The target is a bacterial CoA-binding domain-containing protein.

Target sequence: MLSEETIYSFLNARSLAVFGVSRDPEKYGYKVYKTLKEKWLRVFAINPRADEVDGDPVYPNLHALPETPEAIVTVVPPEVTKQVVTDVLAAGIRKIWMQPGSEHEEAVRQAQESGATVVHGGPCIMVVAKTHLR

Starting nanobody, numbered sequentially along its chain: QVQLVEYGGGSVQAGGYLRLSCVASGSISSFSFMGWYRQAPGKERELVASIFSGGGTFYADSVKGRFTISRDNAKNTVYLQMNSLKPEDTAVYYCAAIRLSRTPTTYWGQGTQVTVSS

Backbone model:
Amino acid sequence: MLSEETIYSFLNARSLAVFGVSRDPEKYGYKVYKTLKEKWLRVFAINPRADEVDGDPVYPNLHALPETPEAIVTVVPPEVTKQVVTDVLAAGIRKIWMQPGSEHEEAVRQAQESGATVVHGGPCIMVVAKTHLR
Amino acid sequence: QVQLVEYGGGSVQAGGYLRLSCVASGSISSFSFMGWYRQAPGKERELVASIFSGGGTFYADSVKGRFTISRDNAKNTVYLQMNSLKPEDTAVYYCAAIRLSRTPTTYWGQGTQVTVSS
């Protein structure tokens, strides 16, 4: 089910982008972003409908980032994940984490066929980071 | 310490229906996410349906229009109504929940078998 090799490959990424970051502290995307900022040195927030979160910049899309992230996390509806995966694969990114509720079956298949490391099927990066990272 | 227990699995012919229940041993109002996943033999576990604390629901493309997720906070239960079942729906179905507190926690049920024969 959950491959430890797949998880560890993702956790070794040095920079992340999170799709679906919200300014609302009660929302899933906010909590994911804040947790990742505590664990990784470089974490970028992406949301086309926001420009900052807790004083950090929020970028409208992948191309607006100051650098290409090594890995990405989706916290968007499944139909949005499908387009995000198309975009990130085109940018050469091959480490993808789909949060619970953000998974899309065709997006998983597309990413895996392109040789990407894909975490899907239930693992929550907030939980995994707590148990596998200091 | 929350336990999730799935009920309602079984065998049914194609075109039939089943209703799965996921009963929590404690309040489900604190969960940001609850959902159903399934795993068929030789396949990876996949999202079937999810429901967020704000009421938003999402479905896998393969089940849209046939399955409905709902929750009853008073009964600490999440349901999956499965209509127009197909042999491709044969899998072990797992209930999952995530509490997004200061110490985020994922809870899984042990799974219930659904078998759809042609």

All structures and effects on binding described here are computed predictions that have not been tested by experiment.

The S50A variant is much less likely to bind than the starting design, by the model, and is set aside. The binder's Ser50, in CDR2, only grazes Gly101 in a target loop. Alanine removes its hydroxyl, and the nanobody no longer has a reliable predicted placement. So faint a contact does not explain so large a loss.

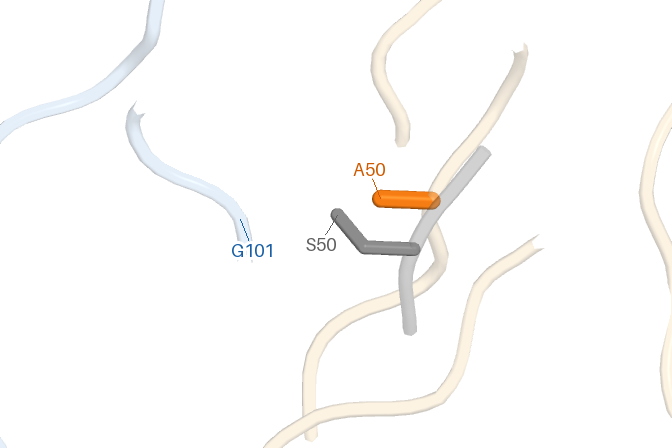
S50A beside target Gly101, with the old side chain in gray, the new one in orange and target residues in blue. Here and below, any dashes link polar atoms that lie close in one sampled model; some don't hold up in repeat predictions, and the text doesn't count them.

With F33L+F58N, the model again finds binding far less likely, and the starting design stays. The binder's Phe33, in CDR1, lies against target Pro100 and Gly101, while its Phe58, in CDR2, covers target Pro77 and Pro78. Aromatic rings are good partners for proline, and no dependable complex emerges once both are removed. Either substitution could be responsible.

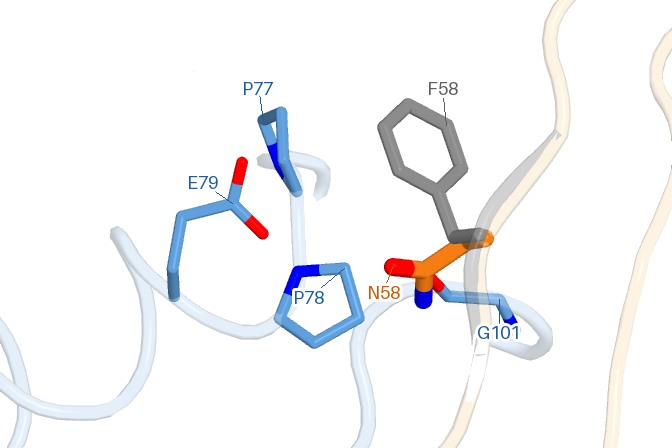
F58N laid onto the earlier design's pose, near target Pro77, Pro78, Glu79 and Gly101.

F52Y+P104W also makes binding much less likely in the model and is dropped. Originally, the binder's Phe52 in CDR2 meets target Tyr28, and its Pro104 in CDR3 rests against the helical target residues Met126 and Lys130. The variant adds a hydroxyl at one site and a bulky indole at the other. Crowding is plausible, but the variant's placement is too uncertain to show it.

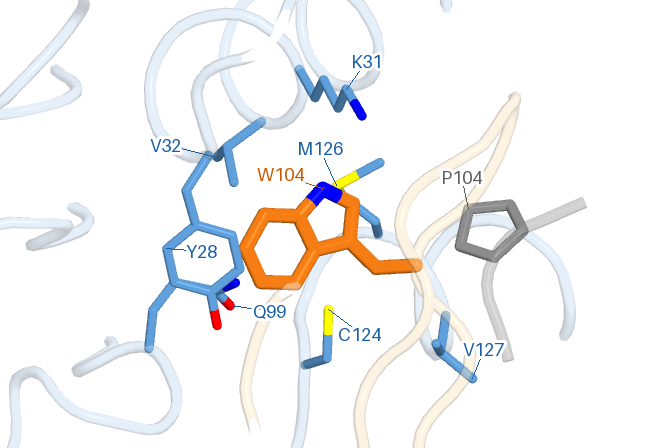
P104W laid onto the earlier design's pose, with target residues including Tyr28, Lys31, Met126 and Val127.

F58N+P104V is more likely to bind, by the model, and becomes the best design so far. The binder's Asn58 gives up the phenylalanine's contact with target Pro77, keeps Pro78 and forms a hydrogen bond to the backbone of target Gly101. In CDR3, Val104 retains the contacts with target Met126 and Lys130 and also reaches Val127, a natural partner for a small hydrophobic side chain. Binder Leu100 meanwhile loses touch with target Tyr28. Either substitution may supply the gain, but Asn58 is evidently tolerated here, which casts suspicion on F33L in the earlier pair.

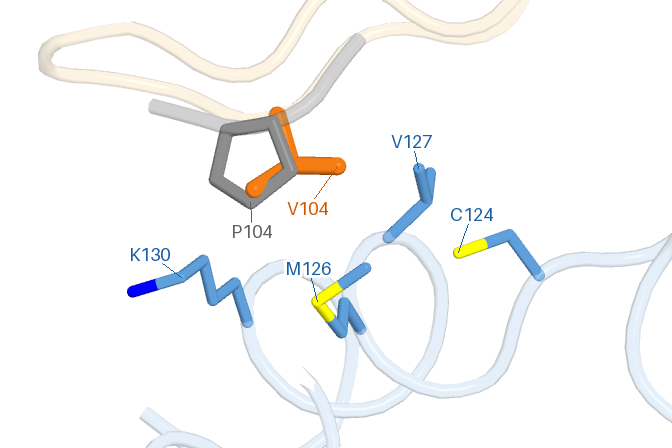
P104V with target Cys124, Met126, Val127 and Lys130.

Adding I98L+L100S to this design yields a variant that the model considers far less likely to bind, so neither CDR3 substitution is kept. The binder's Ile98 contacts target Pro100 and Cys124, whereas leucine keeps Cys124 and trades Pro100 for Tyr28. Binder Leu100 lies against target Lys31 and Met126, but the much shorter serine merely brushes Lys31. Lost nonpolar contact probably outweighs a new hydrogen bond elsewhere, between binder Glu44 and the backbone of target Met1.

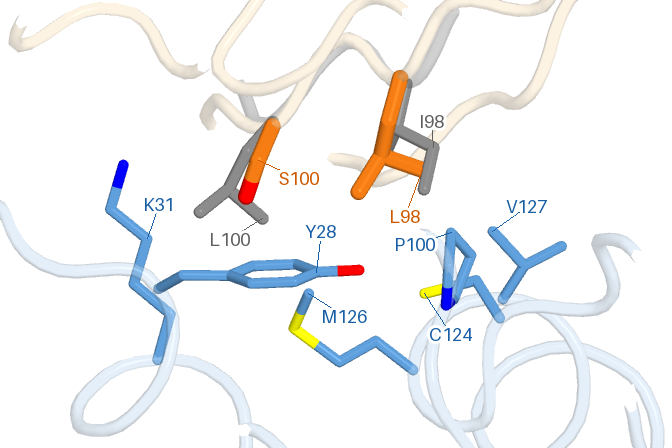
I98L+L100S among target Tyr28, Lys31, Pro100, Cys124, Met126 and Val127.

T106V is rejected, being much less likely to bind according to the model. The binder's Thr106, in CDR3, makes only glancing contact with target Cys124 and Val127. Valine has nearly the same shape, with a methyl in place of the hydroxyl, yet the complex can no longer be predicted with confidence. The hydroxyl may help to organize the loop, although the target contacts offer no explanation.

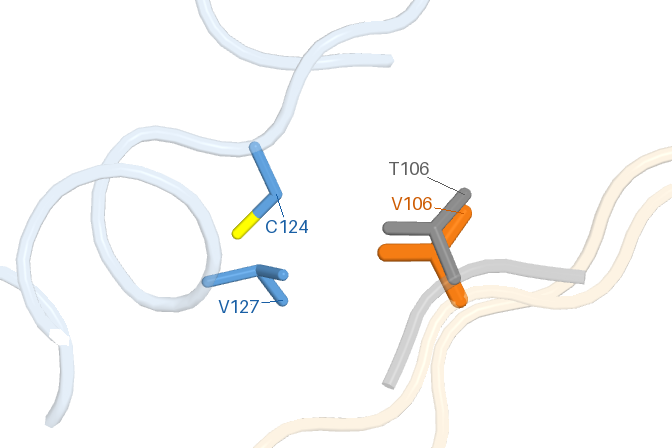
T106V near target Cys124 and Val127.

The model rates S50A+R102P as more likely to bind, and it takes over as the best design so far. The binder's Ala50 grazes target Gly101 just as serine does, and neither arginine nor proline at CDR3 position 102 holds a steady contact with the target. Elsewhere, binder Asn58 picks up target Pro77, while binder Phe33 loses target Gly101. Proline restricts the backbone and may steady CDR3 in a useful shape. That is only an inference, since S50A, unfavorable alone in the starting design, now has both a partner substitution and a different background.

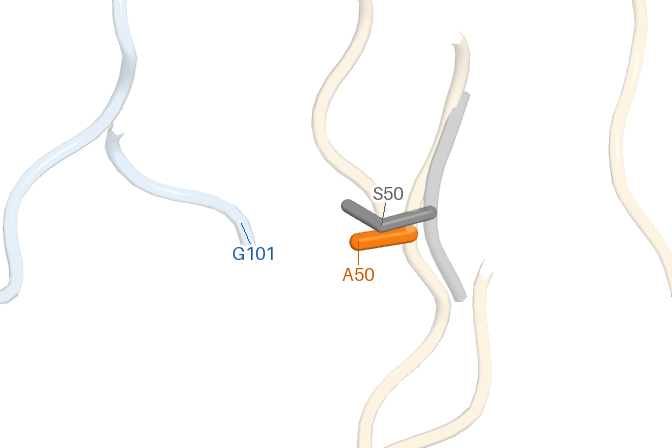
S50A next to target Gly101.

For T105F+T106I, binding is far less likely by the model, and both CDR3 threonines stay. The binder's Thr105 lightly touches target Val127, and its Thr106 skims target Cys124 and Val127. Larger hydrophobic side chains might seem suited to these neighbors, but the variant has no well-defined position on the target. Losing the hydroxyl at position 106 could be enough, as T106V suggests, so the effect of Phe105 remains unknown.

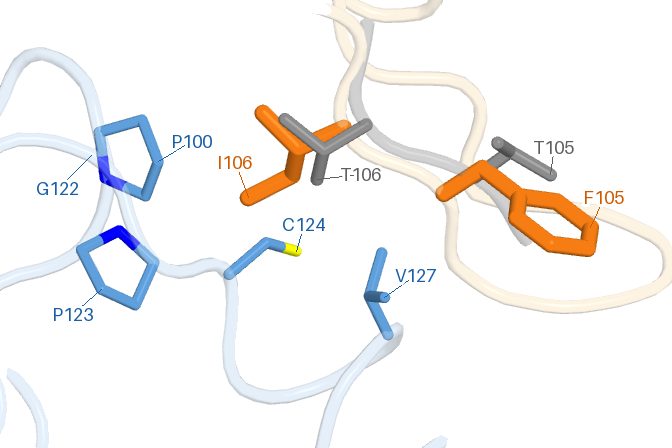
T105F+T106I laid onto the earlier design's pose, near target Pro100, Gly122, Pro123, Cys124 and Val127.

F33V+T105M lowers the modeled likelihood of binding and is not carried forward. In place of the contact between binder Phe33 and target Pro100, the smaller valine meets target Tyr28. Binder Met105 touches target Val127 as lightly as threonine does, so its length adds little. The lost pairing of ring and proline is the more evident cost, though the two substitutions are not separated.

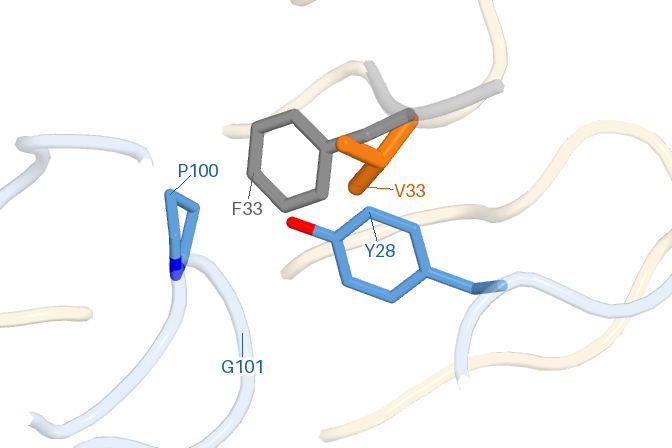
F33V with target Tyr28, Pro100 and Gly101.

On its own, F33Q leaves the nanobody much less likely to bind in the model, and Phe33 is retained. A flexible, polar side chain replaces the binder's ring against target Pro100, and no trustworthy arrangement of the complex results. This isolates position 33 and, together with the leucine and valine variants, suggests that the site needs a broad, flat, nonpolar surface.

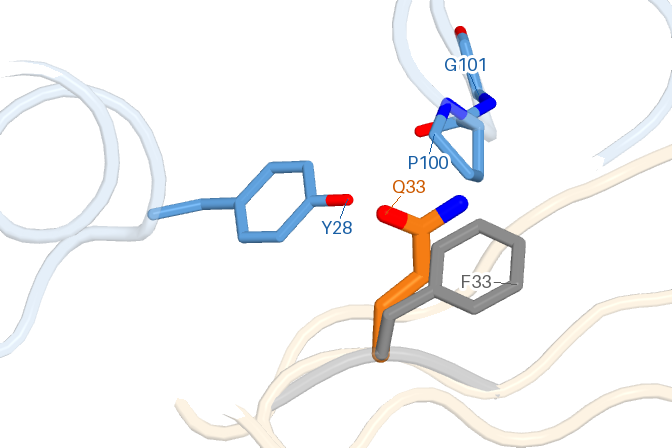
F33Q laid onto the earlier design's pose, near target Tyr28, Pro100 and Gly101.

V104H+T105I is far less likely to bind than the best design so far, by the model, and is discarded. The binder's Val104 sits against target Met126, Val127 and Lys130, while its Thr105 just reaches Val127. After substitution, the placement is uncertain. Histidine, like tryptophan earlier, may be too large for position 104, but each comes with a second substitution that could be the cause.

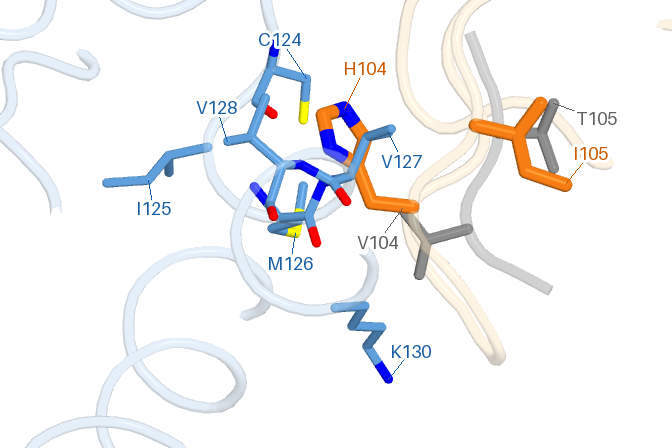
V104H+T105I laid onto the earlier design's pose, with target residues including Met126, Val127 and Lys130.

With N58E+L100I, the model judges binding much less likely, so the design is unchanged. The binder's Asn58 contacts target Pro77 and Pro78 and hydrogen bonds to the Gly101 backbone. Glutamate is longer, lacks the amide's hydrogen bond donor and could bring negative charge near target Glu79. Isoleucine, in turn, reshapes the binder side chain that meets target Lys31 and Met126. Without a credible modeled complex, these possible costs cannot be told apart.

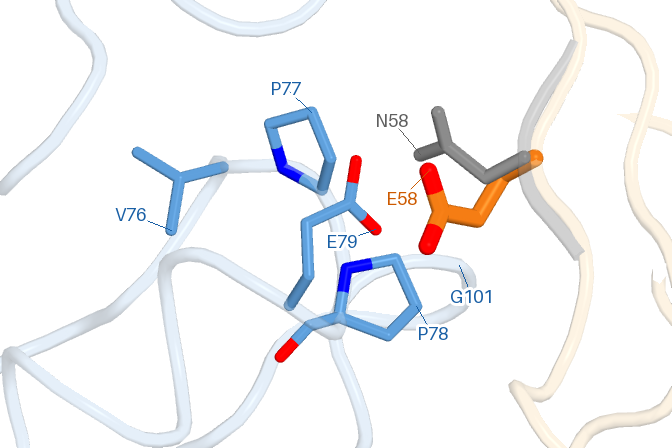
N58E laid onto the earlier design's pose, near target Val76, Pro77, Pro78, Glu79 and Gly101.

L100T makes binding more likely, by the model, and is adopted as the best design so far. The binder's Thr100 preserves leucine's contacts with target Lys31 and Met126 and adds a hydrogen bond to Lys31. Binder Ser32, in CDR1, now forms a hydrogen bond to the same lysine. Threonine appears to suit this mixed surface by offering both a hydroxyl for the lysine and a methyl for packing. Serine lacks the methyl and isoleucine the hydroxyl, although both appear only in paired substitutions.

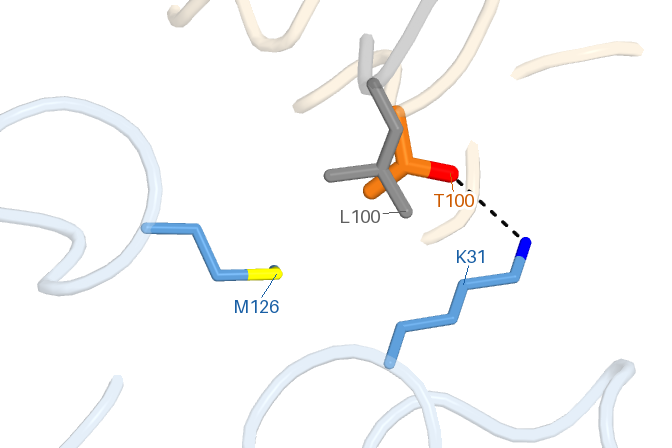
L100T beside target Lys31 and Met126.

The N58L variant proves far less likely to bind in the model and is not kept. Leucine is similar in size to the binder's asparagine and could in principle lie against target Pro77 and Pro78, but it cannot hydrogen bond to the backbone of target Gly101. The prediction settles on no reliable complex. The amide therefore seems important in this design, and leucine reproduces neither that group nor the broad ring of the original phenylalanine.

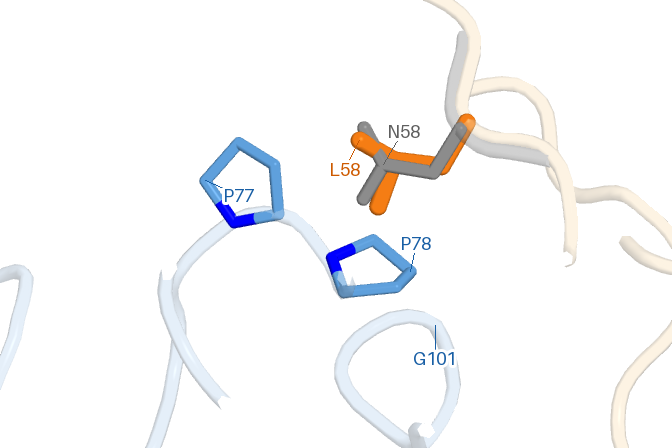
N58L laid onto the earlier design's pose, near target Pro77, Pro78 and Gly101.

By the model, S32W+A50Q sharply reduces the likelihood of binding, and the small residues remain. Tryptophan removes the hydroxyl through which binder Ser32 bonds to target Lys31, and glutamine lengthens the side chain where binder Ala50 grazes target Gly101. The variant cannot be placed with confidence. The lost hydrogen bond and crowding at either site are all possible causes.

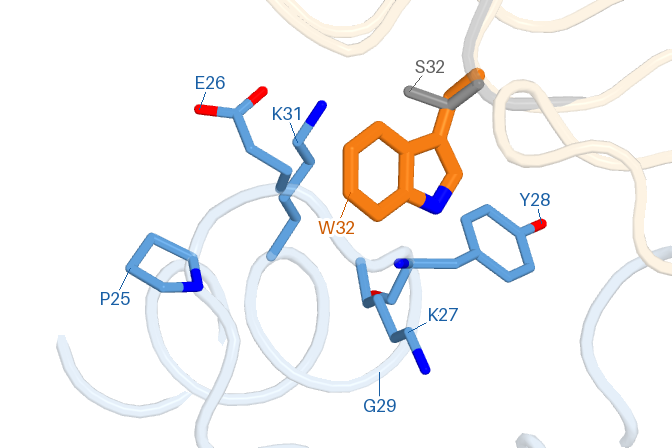
S32W laid onto the earlier design's pose, with target residues including Glu26, Tyr28 and Lys31.

I98L alone is less likely to bind, by the model, and Ile98 stays. In the best design so far, this binder isoleucine contacts target Tyr28, Pro100 and Cys124, and leucine again loses Pro100. Binder Phe33 gains target Gly101 but loses Tyr28, binder Tyr37 loses target Pro100, and the hydrogen bond from binder Ser32 to target Lys31 disappears. Moving a single branch point thus seems to disturb the neighboring side chains as well.

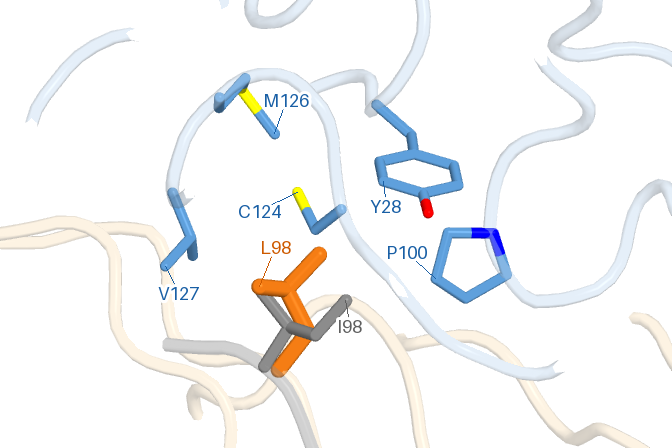
I98L among target Tyr28, Pro100, Cys124, Met126 and Val127.

The best design overall carries S50A+F58N+L100T+R102P+V at position 104 from P104V. By the model, it is much more likely to bind than the starting nanobody, and its interface is predicted with confidence.

Final sequence: QVQLVEYGGGSVQAGGYLRLSCVASGSISSFSFMGWYRQAPGKERELVAAIFSGGGTNYADSVKGRFTISRDNAKNTVYLQMNSLKPEDTAVYYCAAIRTSPTVTTYWGQGTQVTVSS

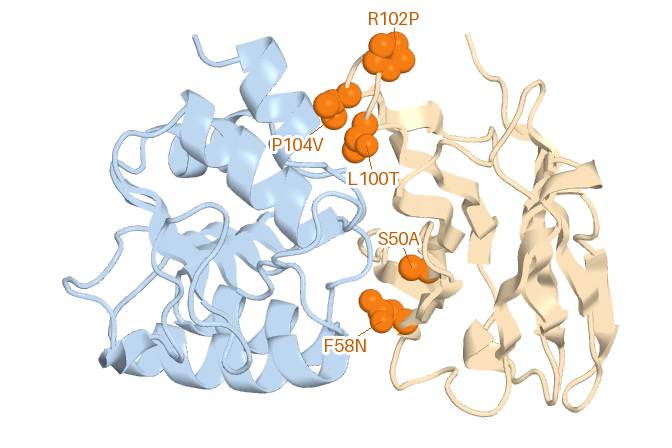
The final complex, with the target in pale blue, the binder in pale orange and side chains that differ from the start as orange spheres.

The predictions favor a binder that covers target Tyr28 and Pro100 with closely fitted nonpolar side chains: phenylalanine at position 33 and isoleucine at 98, supported by Phe52 against Tyr28. Around these, they favor small polar groups, with binder Ser32 and Thr100 bonding to target Lys31 and binder Asn58 to the target's Gly101 backbone. A compact valine at binder position 104 suits target Met126, Val127 and Lys130. Val104, Ala50 and Pro102 all enter in pairs, so their individual value is uncertain.

The unaltered framework also carries much of the modeled interface. Binder Tyr37 and Leu47 meet the target loop around Gly101 and Glu103, while binder Arg45 and Trp108 engage target Gly121 and Gly122, respectively. Binder Glu44 hydrogen bonds to target Gln112 and His120, and binder Asp61 to target His104. Binder Lys43 and Lys64 form salt bridges with target Glu105 and Glu79, although binder Glu46 remains close to the like charge of Glu105.

The predictions argue most directly against glutamine at binder position 33, leucine at 58 or 98, and valine at 106. On the weaker evidence of paired substitutions, they also discourage bulky side chains at 32, 50, 104 and 105. Overall, they favor keeping the fitted hydrophobic center and placing small hydrogen bonding groups around it.